Designing a minibinder against an actinomycete Appr-1-p processing domain protein

Target sequence: MPDAGRMVTIEVVQGDITRQAVDAVVTAANESLLGGGGVDGAVHRAAGPRLAEAGARVAPCAPGDAIATPAFDLPPPVQHVIHTVGPVWEGGGRGEADVLVSCYRRSLEVADELGVRSVAFPAIATGVHGFPVEEAARIAVTAVAAADTDVALVRLVAFDPETHAALTDHLHRHLTG

Starting binder sequence: RDWFDLDDEEDRDFFELFIKSFYVFKKDQRKMGVSDEETYEFLEEFLEEADPDLTPREFFYEFVRRVREF

A model of the two together, with the target as the first chain:
Amino acid sequence: MPDAGRMVTIEVVQGDITRQAVDAVVTAANESLLGGGGVDGAVHRAAGPRLAEAGARVAPCAPGDAIATPAFDLPPPVQHVIHTVGPVWEGGGRGEADVLVSCYRRSLEVADELGVRSVAFPAIATGVHGFPVEEAARIAVTAVAAADTDVALVRLVAFDPETHAALTDHLHRHLTG
Amino acid sequence: RDWFDLDDEEDRDFFELFIKSFYVFKKDQRKMGVSDEETYEFLEEFLEEADPDLTPREFFYEFVRRVREF
Repeated sequence: MPDAGRMVTIEVVQGDITRQAVDAVVTAANESLLGGGGVDGAVHRAAGPRLAEAGARVAPCAPGDAIATPAFDLPPPVQHVIHTVGPVWEGGGRGEADVLVSCYRRSLEVADELGVRSVAFPAIATGVHGFPVEEAARIAVTAVAAADTDVALVRLVAFDPETHAALTDHLHRHLTG
Repeated sequence: RDWFDLDDEEDRDFFELFIKSFYVFKKDQRKMGVSDEETYEFLEEFLEEADPDLTPREFFYEFVRRVREF
């Protein structure tokens, strides 16, 4: 049997990332780690104001990097928030795809350092940051599937139906190719 | 009104956290095309409107709340 111990299970769901029963939640942060709109706003509202205080102490977080804090008031089993900063889309010629790949890689490296076995990711960089949804979905699936990680479950959580469909399609292609 | 007594260790800690956070926020906003003038105007409005009786921690939390609304 091939070494299935490094085979990350990837799930795609449409839903609220703050309600995922995982060990760590990734948030699509700004470099300040103070919170923002969208997913990051939802994570901060659910975790309470200590999340921004903790984030501020470890800020800045550079684009393509990831930094962990406690999860504070996020409901169990969540014990950690992993903050990662996606690229701002400027047409694709400034290394944006590599930065996005790095968000997934660095987040999973941080997850391994924490000893967590399950991680929920939002769609990174596709909202206000403008990264095209189809390409971002391809990167998310490809980067997670290729990761050298001890994490057993990665849940890709889509807020909207377009992102959900893109992630589902790319996951299906990956599993059947 | 001065929300921070800089002779107090906890107050000084929150003051420094606030200053760092504002400068990182300003850097972030520059990347989104927001001028330093706009972010300093935001800061001035926040300082004018903030409750003068806030503790340093409450002041920092209120600043964070306002950043999220920006």

All structures and effects on binding described here are computed predictions, not laboratory measurements.

1. The starting binder is the first template, the design a variant is built on and compared with. What happens with F63W in its third helix, where the phenylalanine only grazes target L34? Result: The variant is predicted to bind worse and is set aside. W63 finds no lasting partner, and binder V24, K27 and D28 lose interactions with target E31. The larger ring may shift the binder's helices without adding useful contact.

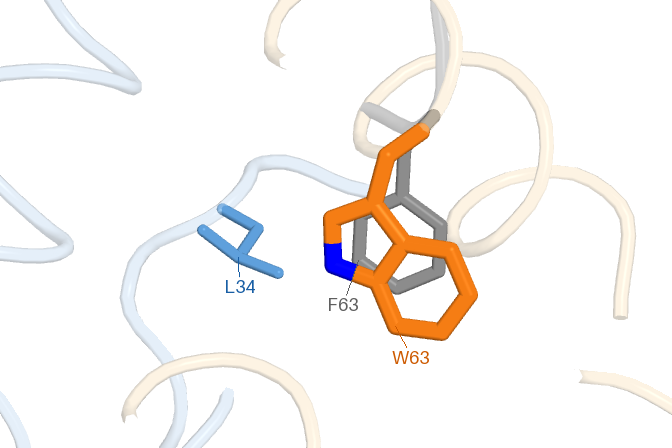
Close-up of F63W with target L34, showing the old side chain in gray, the new one in orange and target residues in blue. These views use one predicted model apiece and draw its polar contacts as dashes; the discussion ignores those that don't recur across predictions.

2. What do E9P and M32F do together in the first helix, where E9 has no stable target contact and M32 rests against target V88? Result: The pair is predicted to improve binding and becomes the template. P9 remains off the interface, while F32 reaches target H129 as well as V88, although binder K27 and D28 lose polar links to the target's E31–S32 loop. The broader aromatic contact is a plausible cause, but neither replacement is tested alone.

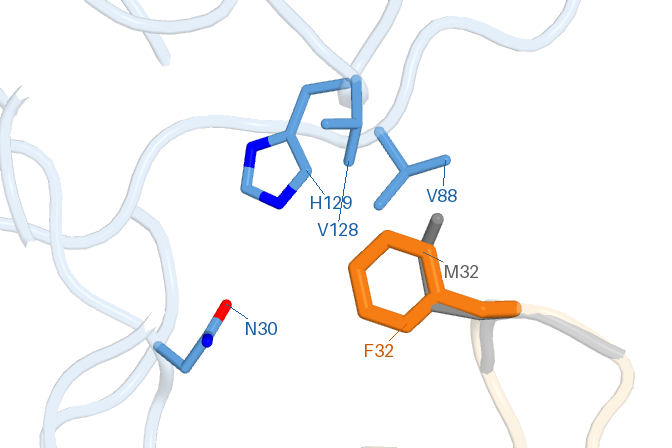
Close-up of M32F with target N30, V88, V128 and H129.

3. How does V24L fare, given that this first-helix valine lies against target E31, S32 and P60? Result: It is a better predicted binder, so L24 joins P9 and F32 in the template. Leucine keeps S32 and P60 and trades E31 for A59. Binder K20 also meets target A59, and binder D28 gains contact with target N30 and a hydrogen bond to the E31 backbone, while binder V64 and R68 lose touch with target L34. The longer side chain probably fits better between the two target loops.

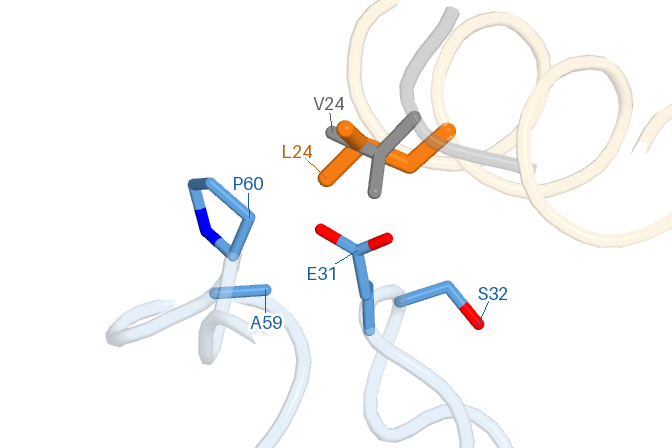
Close-up of V24L with target E31, S32, A59 and P60.

4. What is the effect of S21V, at a first-helix serine that sits against target L34? Result: The replacement is predicted to be strongly deleterious, and serine stays. V21 still touches L34, but binder K20 and L24 lose target A59, and binder D28 loses its hydrogen bond to the target E31 backbone. Although valine seems a natural partner for leucine, the space may be too tight for a branched side chain, which would displace the helix.

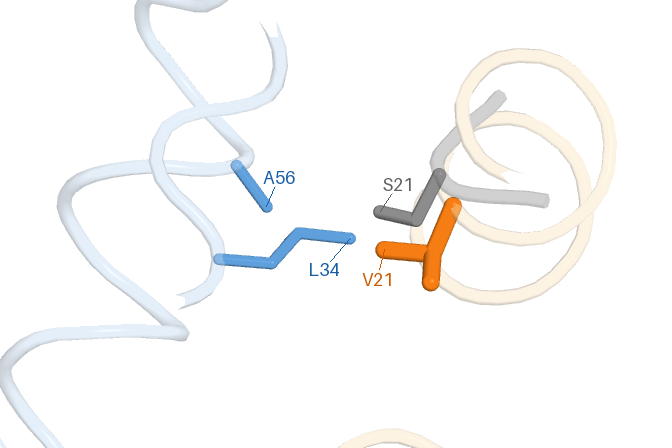
Close-up of S21V with target L34 and A56.

5. What follows from Y61E in the third helix, where the tyrosine leans on target P49 and E53 and hydrogen-bonds to the latter? Result: The change is predicted to be neutral, and the template keeps Y61. Glutamate retains only the P49 contact, while binder V64 regains target L34. The tyrosine's hydrogen bond apparently adds little, perhaps because water can satisfy the same groups.

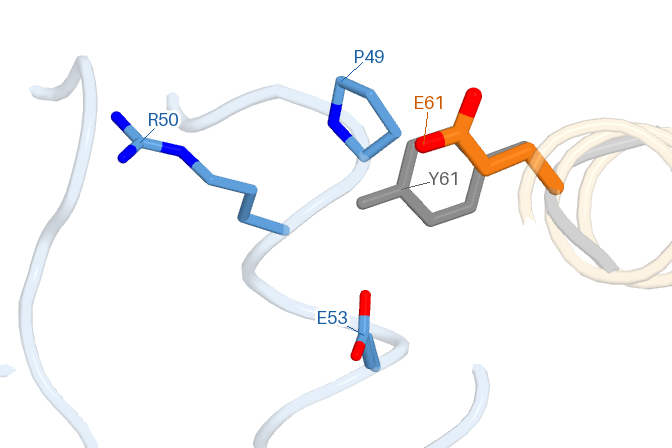
Close-up of Y61E with target P49, R50 and E53.

6. How does the binder respond to K27D, which reverses the charge of a first-helix lysine that forms a salt bridge with target E31? Result: Predicted binding is about the same, and the replacement is not kept. D27 has no persistent target contact, and binder K20 slips off target A59. The salt bridge seems dispensable, possibly because binder K31 also pairs with target E31.

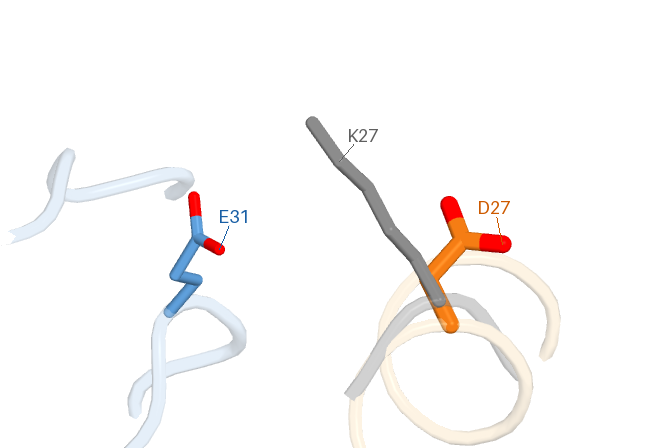
Close-up of K27D with target E31.

7. What does K20F do in the first helix, where the lysine touches target A59 and hydrogen-bonds to the backbone of target A56, R57 and A59? Result: The variant is predicted to bind about as well as the template, which stays unchanged. F20 cannot form those hydrogen bonds and only brushes target A59 and P60. Lysine looks well placed at the end of this target helix, but the cost of shedding its water may offset what the bonds provide.

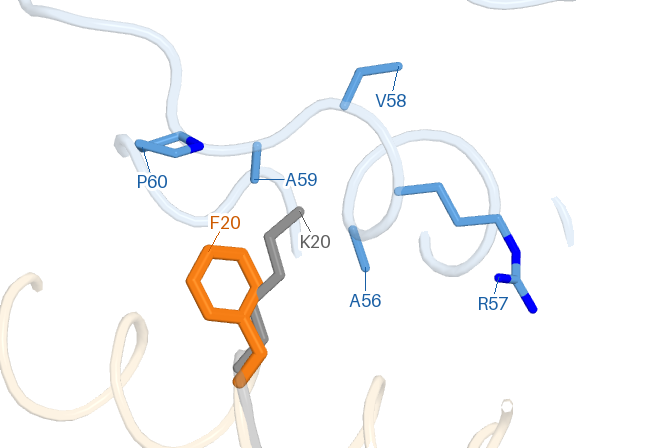
Close-up of K20F with target A56, R57, V58, A59 and P60.

8. What if E38K, at a second-helix position with no regular target contact, is combined with Y61E, which removes the tyrosine touching target P49 and E53? Result: The combination is predicted to be neutral and is not carried forward. K38 stays clear of the target, and E61 touches P49 while lying near the like-charged E53. Since Y61E alone is also neutral in the predictions, neither replacement appears to matter much.

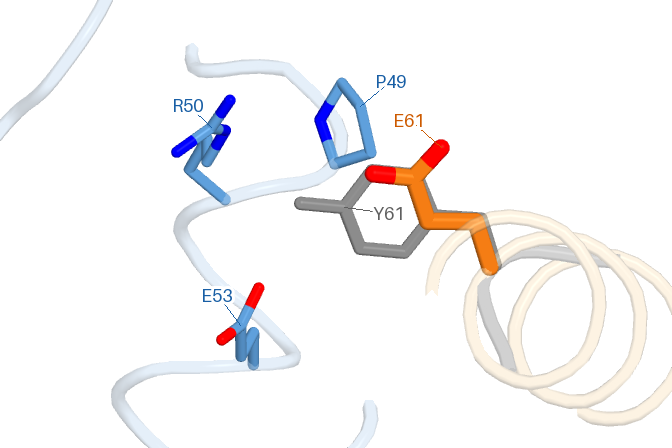
Close-up of Y61E with target P49, R50 and E53.

9. How do D13Q and L17F fare in the first helix, where D13 forms a salt bridge with target R57 and L17 lies against target A56 and R57? Result: Together they are predicted to weaken binding, and both are dropped. Q13 makes only faint contact with target R57, F17 keeps the leucine's partners, and binder K20 loses its hydrogen bond to the target R57 backbone. The lost charge pair, the bulkier ring or both could be responsible.

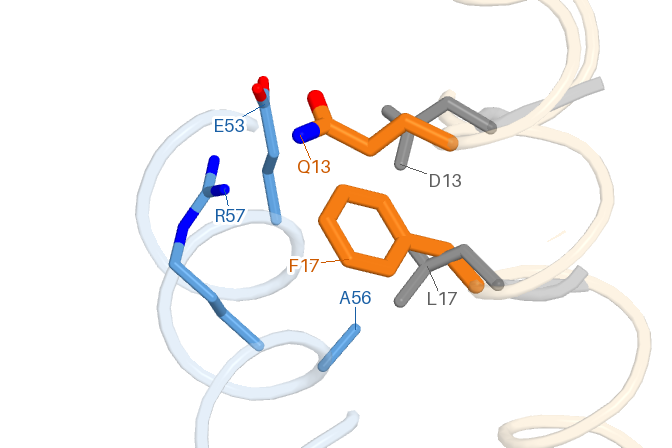
Close-up of L17F and D13Q with target E53, A56 and R57.

10. What comes of D28P, at a first-helix aspartate that touches target N30 and hydrogen-bonds to target S32 and to the backbone of E31 and S32? Result: This is a much poorer predicted binder, so aspartate remains. P28 has no stable hold on the target, binder K31 switches its salt bridge from target E31 to E90, and binder F32 loses target V128. Proline cannot reproduce the hydrogen bonds and also tends to distort a helix, so the loss probably reflects both chemistry and shape.

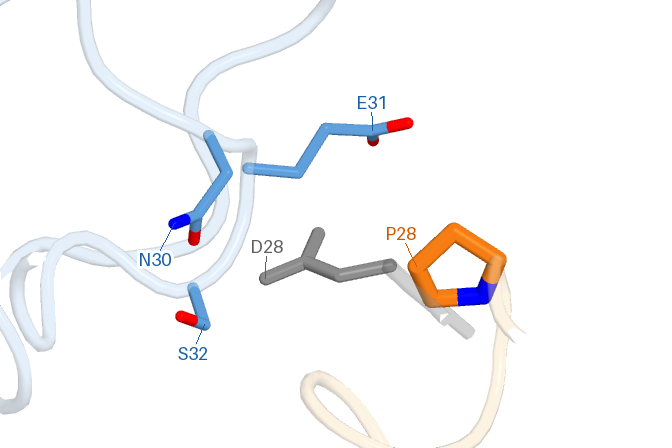
Close-up of D28P with target N30, E31 and S32.

11. What happens with F25T, where the first-helix phenylalanine makes only glancing contact with target S32 and L34? Result: The replacement is predicted to impair binding and is discarded. T25 has the same faint contacts. In the third helix, binder V67 loses target L34, V64 gains it, and R68 forms hydrogen bonds to the target L34 backbone and H44. These shifts do not clearly explain the outcome, but a large hydrophobic residue here may support the binder's own core.

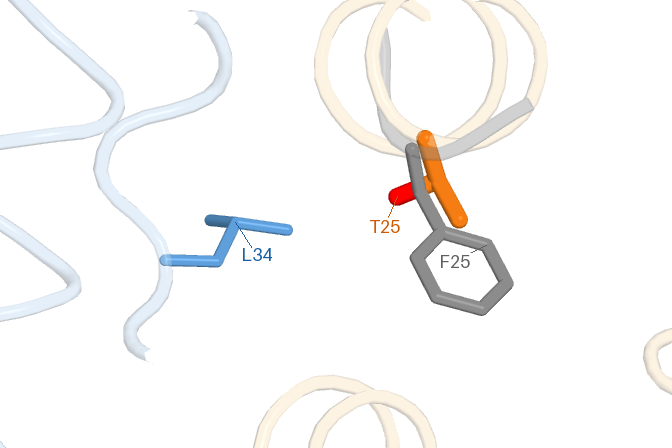
Close-up of F25T with target L34.

12. What is the outcome of pairing L24H, at the leucine touching target S32, A59 and P60, with F60M, at a third-helix phenylalanine resting on target E53? Result: The variant is predicted to bind far worse and is not adopted. H24 keeps S32 and P60, but both it and binder K20 lose target A59. M60 leaves target E53 and only skims L34 and A56. Polar histidine may fit the leucine's site poorly, and methionine may give less support than the ring, but their effects cannot be separated.

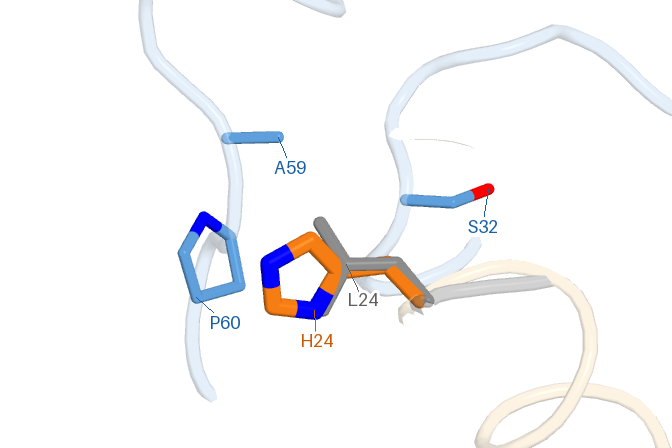
Close-up of L24H with target S32, A59 and P60.

13. What do F25L and F32Y do, given that F25 grazes target S32 and L34 while F32 lies against target V88, V128 and H129? Result: Predicted binding hardly changes, and the template keeps both phenylalanines. L25 retains the light contacts. Y32 gives up V88, touches target N30, V128 and H129, and hydrogen-bonds to N30 and H129. Binder V67 loses target L34, as with F25T, so that loss alone is unlikely to explain the threonine result. Leucine may preserve enough hydrophobic bulk at position 25, though the two replacements could also offset each other.

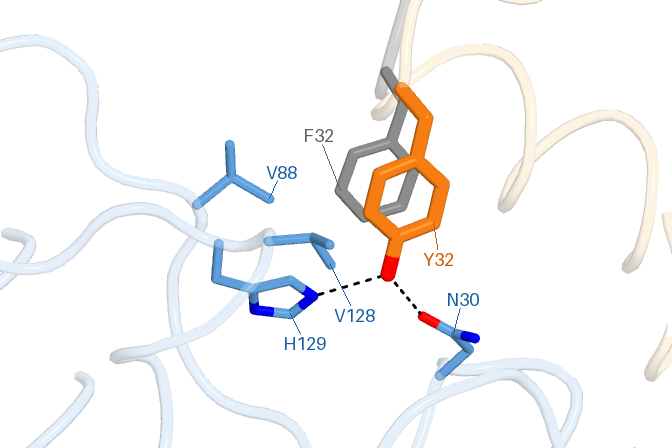
Close-up of F32Y with target N30, V88, V128 and H129.

14. How does K20R compare with the lysine, which touches target A59 and bonds to the backbone of target A56, R57 and A59? Result: Arginine is predicted to be neutral and is not retained. It keeps the hydrogen bonds to A56 and A59 but not the one to target R57, and binder D28 settles against target S32. Taken with K20F, this suggests that position 20 accepts quite different side chains.

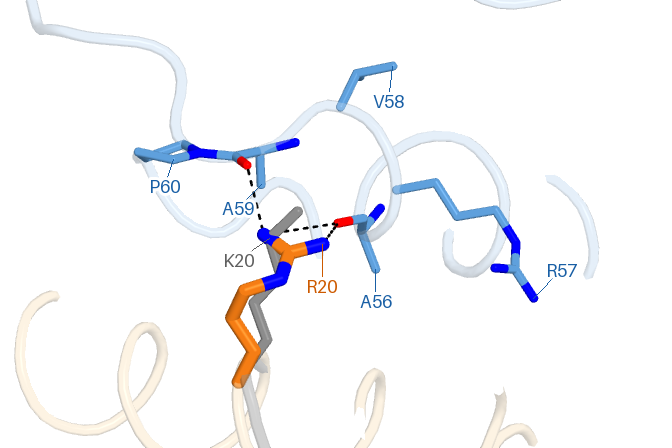
Close-up of K20R with target A56, R57, V58, A59 and P60.

15. What about R68K, near the end of the third helix, where the arginine lies against target G35 and H44? Result: The variant is neither a better nor a poorer predicted binder, so R68 stays. Lysine reaches the same partners, though binder K20 loses its contact with target A59. Either long, positively charged side chain seems able to cover this patch.

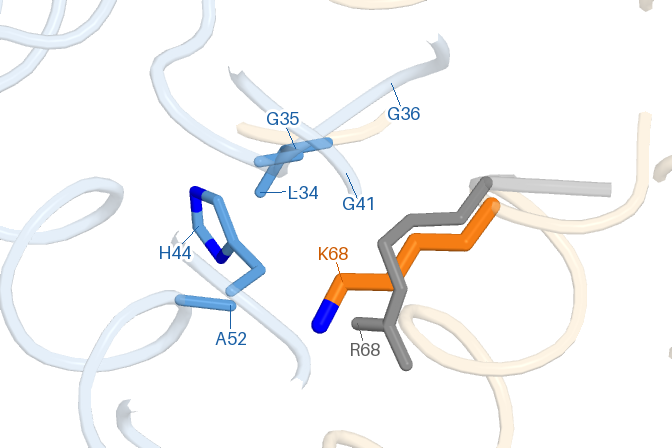
Close-up of R68K with target L34, G35, G36, G41, H44 and A52.

16. What is the effect of K27R, at the lysine that pairs with target E31? Result: No real change in binding is predicted, and the template stands. R27 forms the same salt bridge. Because aspartate is tolerated here too, the charge at this position probably counts for little.

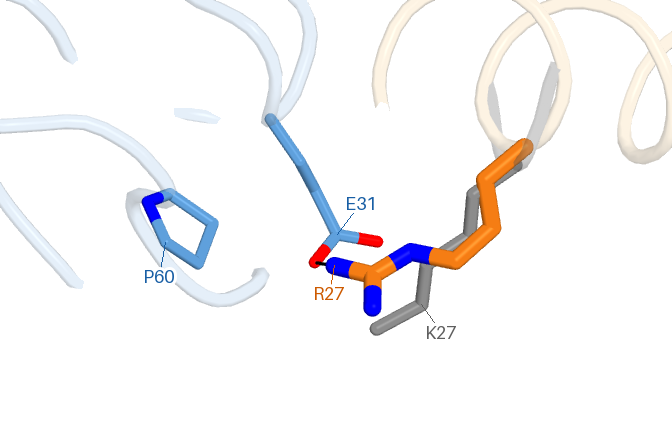
Close-up of K27R with target E31 and P60.

17. What happens when L24V, at the leucine touching target S32, A59 and P60, accompanies V64M, at a third-helix valine against target A52? Result: The pair is predicted to be deleterious and is not kept. V24 trades target A59 for E31, binder K20 also loses A59, and binder D28 loses target N30 and its bond to the E31 backbone. M64 adds target L34 and E53. Since variant 3 favors leucine over valine, the reversal at position 24 is a likely cause, while the methionine's own effect is unknown.

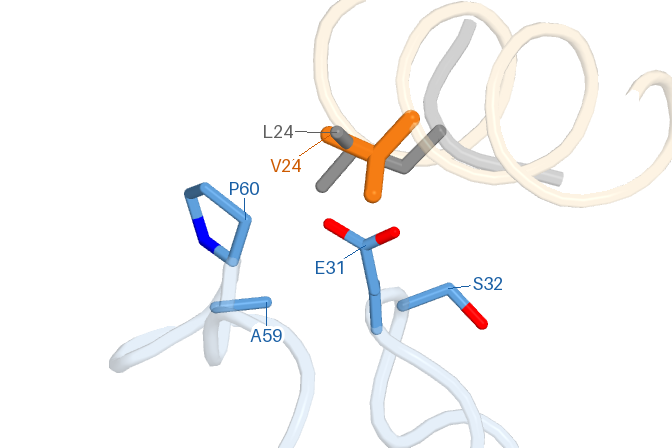
Close-up of L24V with target E31, S32, A59 and P60.

The best design overall is variant 3, which carries E9P, V24L and M32F. It has a confidently modelled interface and is predicted to bind better than the starting binder.

Final binder sequence: RDWFDLDDPEDRDFFELFIKSFYLFKKDQRKFGVSDEETYEFLEEFLEEADPDLTPREFFYEFVRRVREF

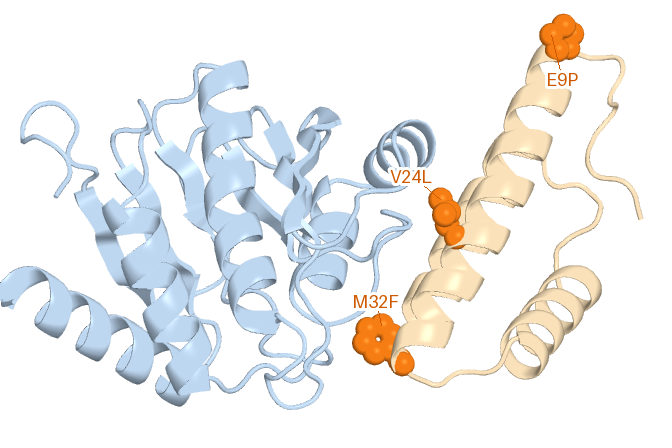
The whole final complex, with the target in pale blue, the binder in pale orange and the side chains that differ from the start as orange spheres.

What does this target want from a binder? The predictions favor a close fit of the binder's first helix against the target's loops. The clearest preference is for leucine at binder position 24, reaching target S32, A59 and P60. They also favor small serine at 21 beside target L34, aspartate at 28 bonding to the target's E31–S32 loop, and a sizeable hydrophobic residue at 25. An aromatic ring at 32, near target V128 and H129, looks useful, although it is only tested alongside other replacements. Binder D13 and L17, facing target R57, and binder F60 and V64, facing target E53 and A52, are sensible to keep, with the same caution.

Binder positions 20, 27 and 61 accept very different side chains, and 68 accepts lysine for arginine, so a modelled hydrogen bond or salt bridge is not always an important one. The predictions argue most strongly against valine at 21, proline at 28 and the pairing of histidine at 24 with methionine at 60. They also disfavor valine at 24, threonine at 25 and tryptophan at 63.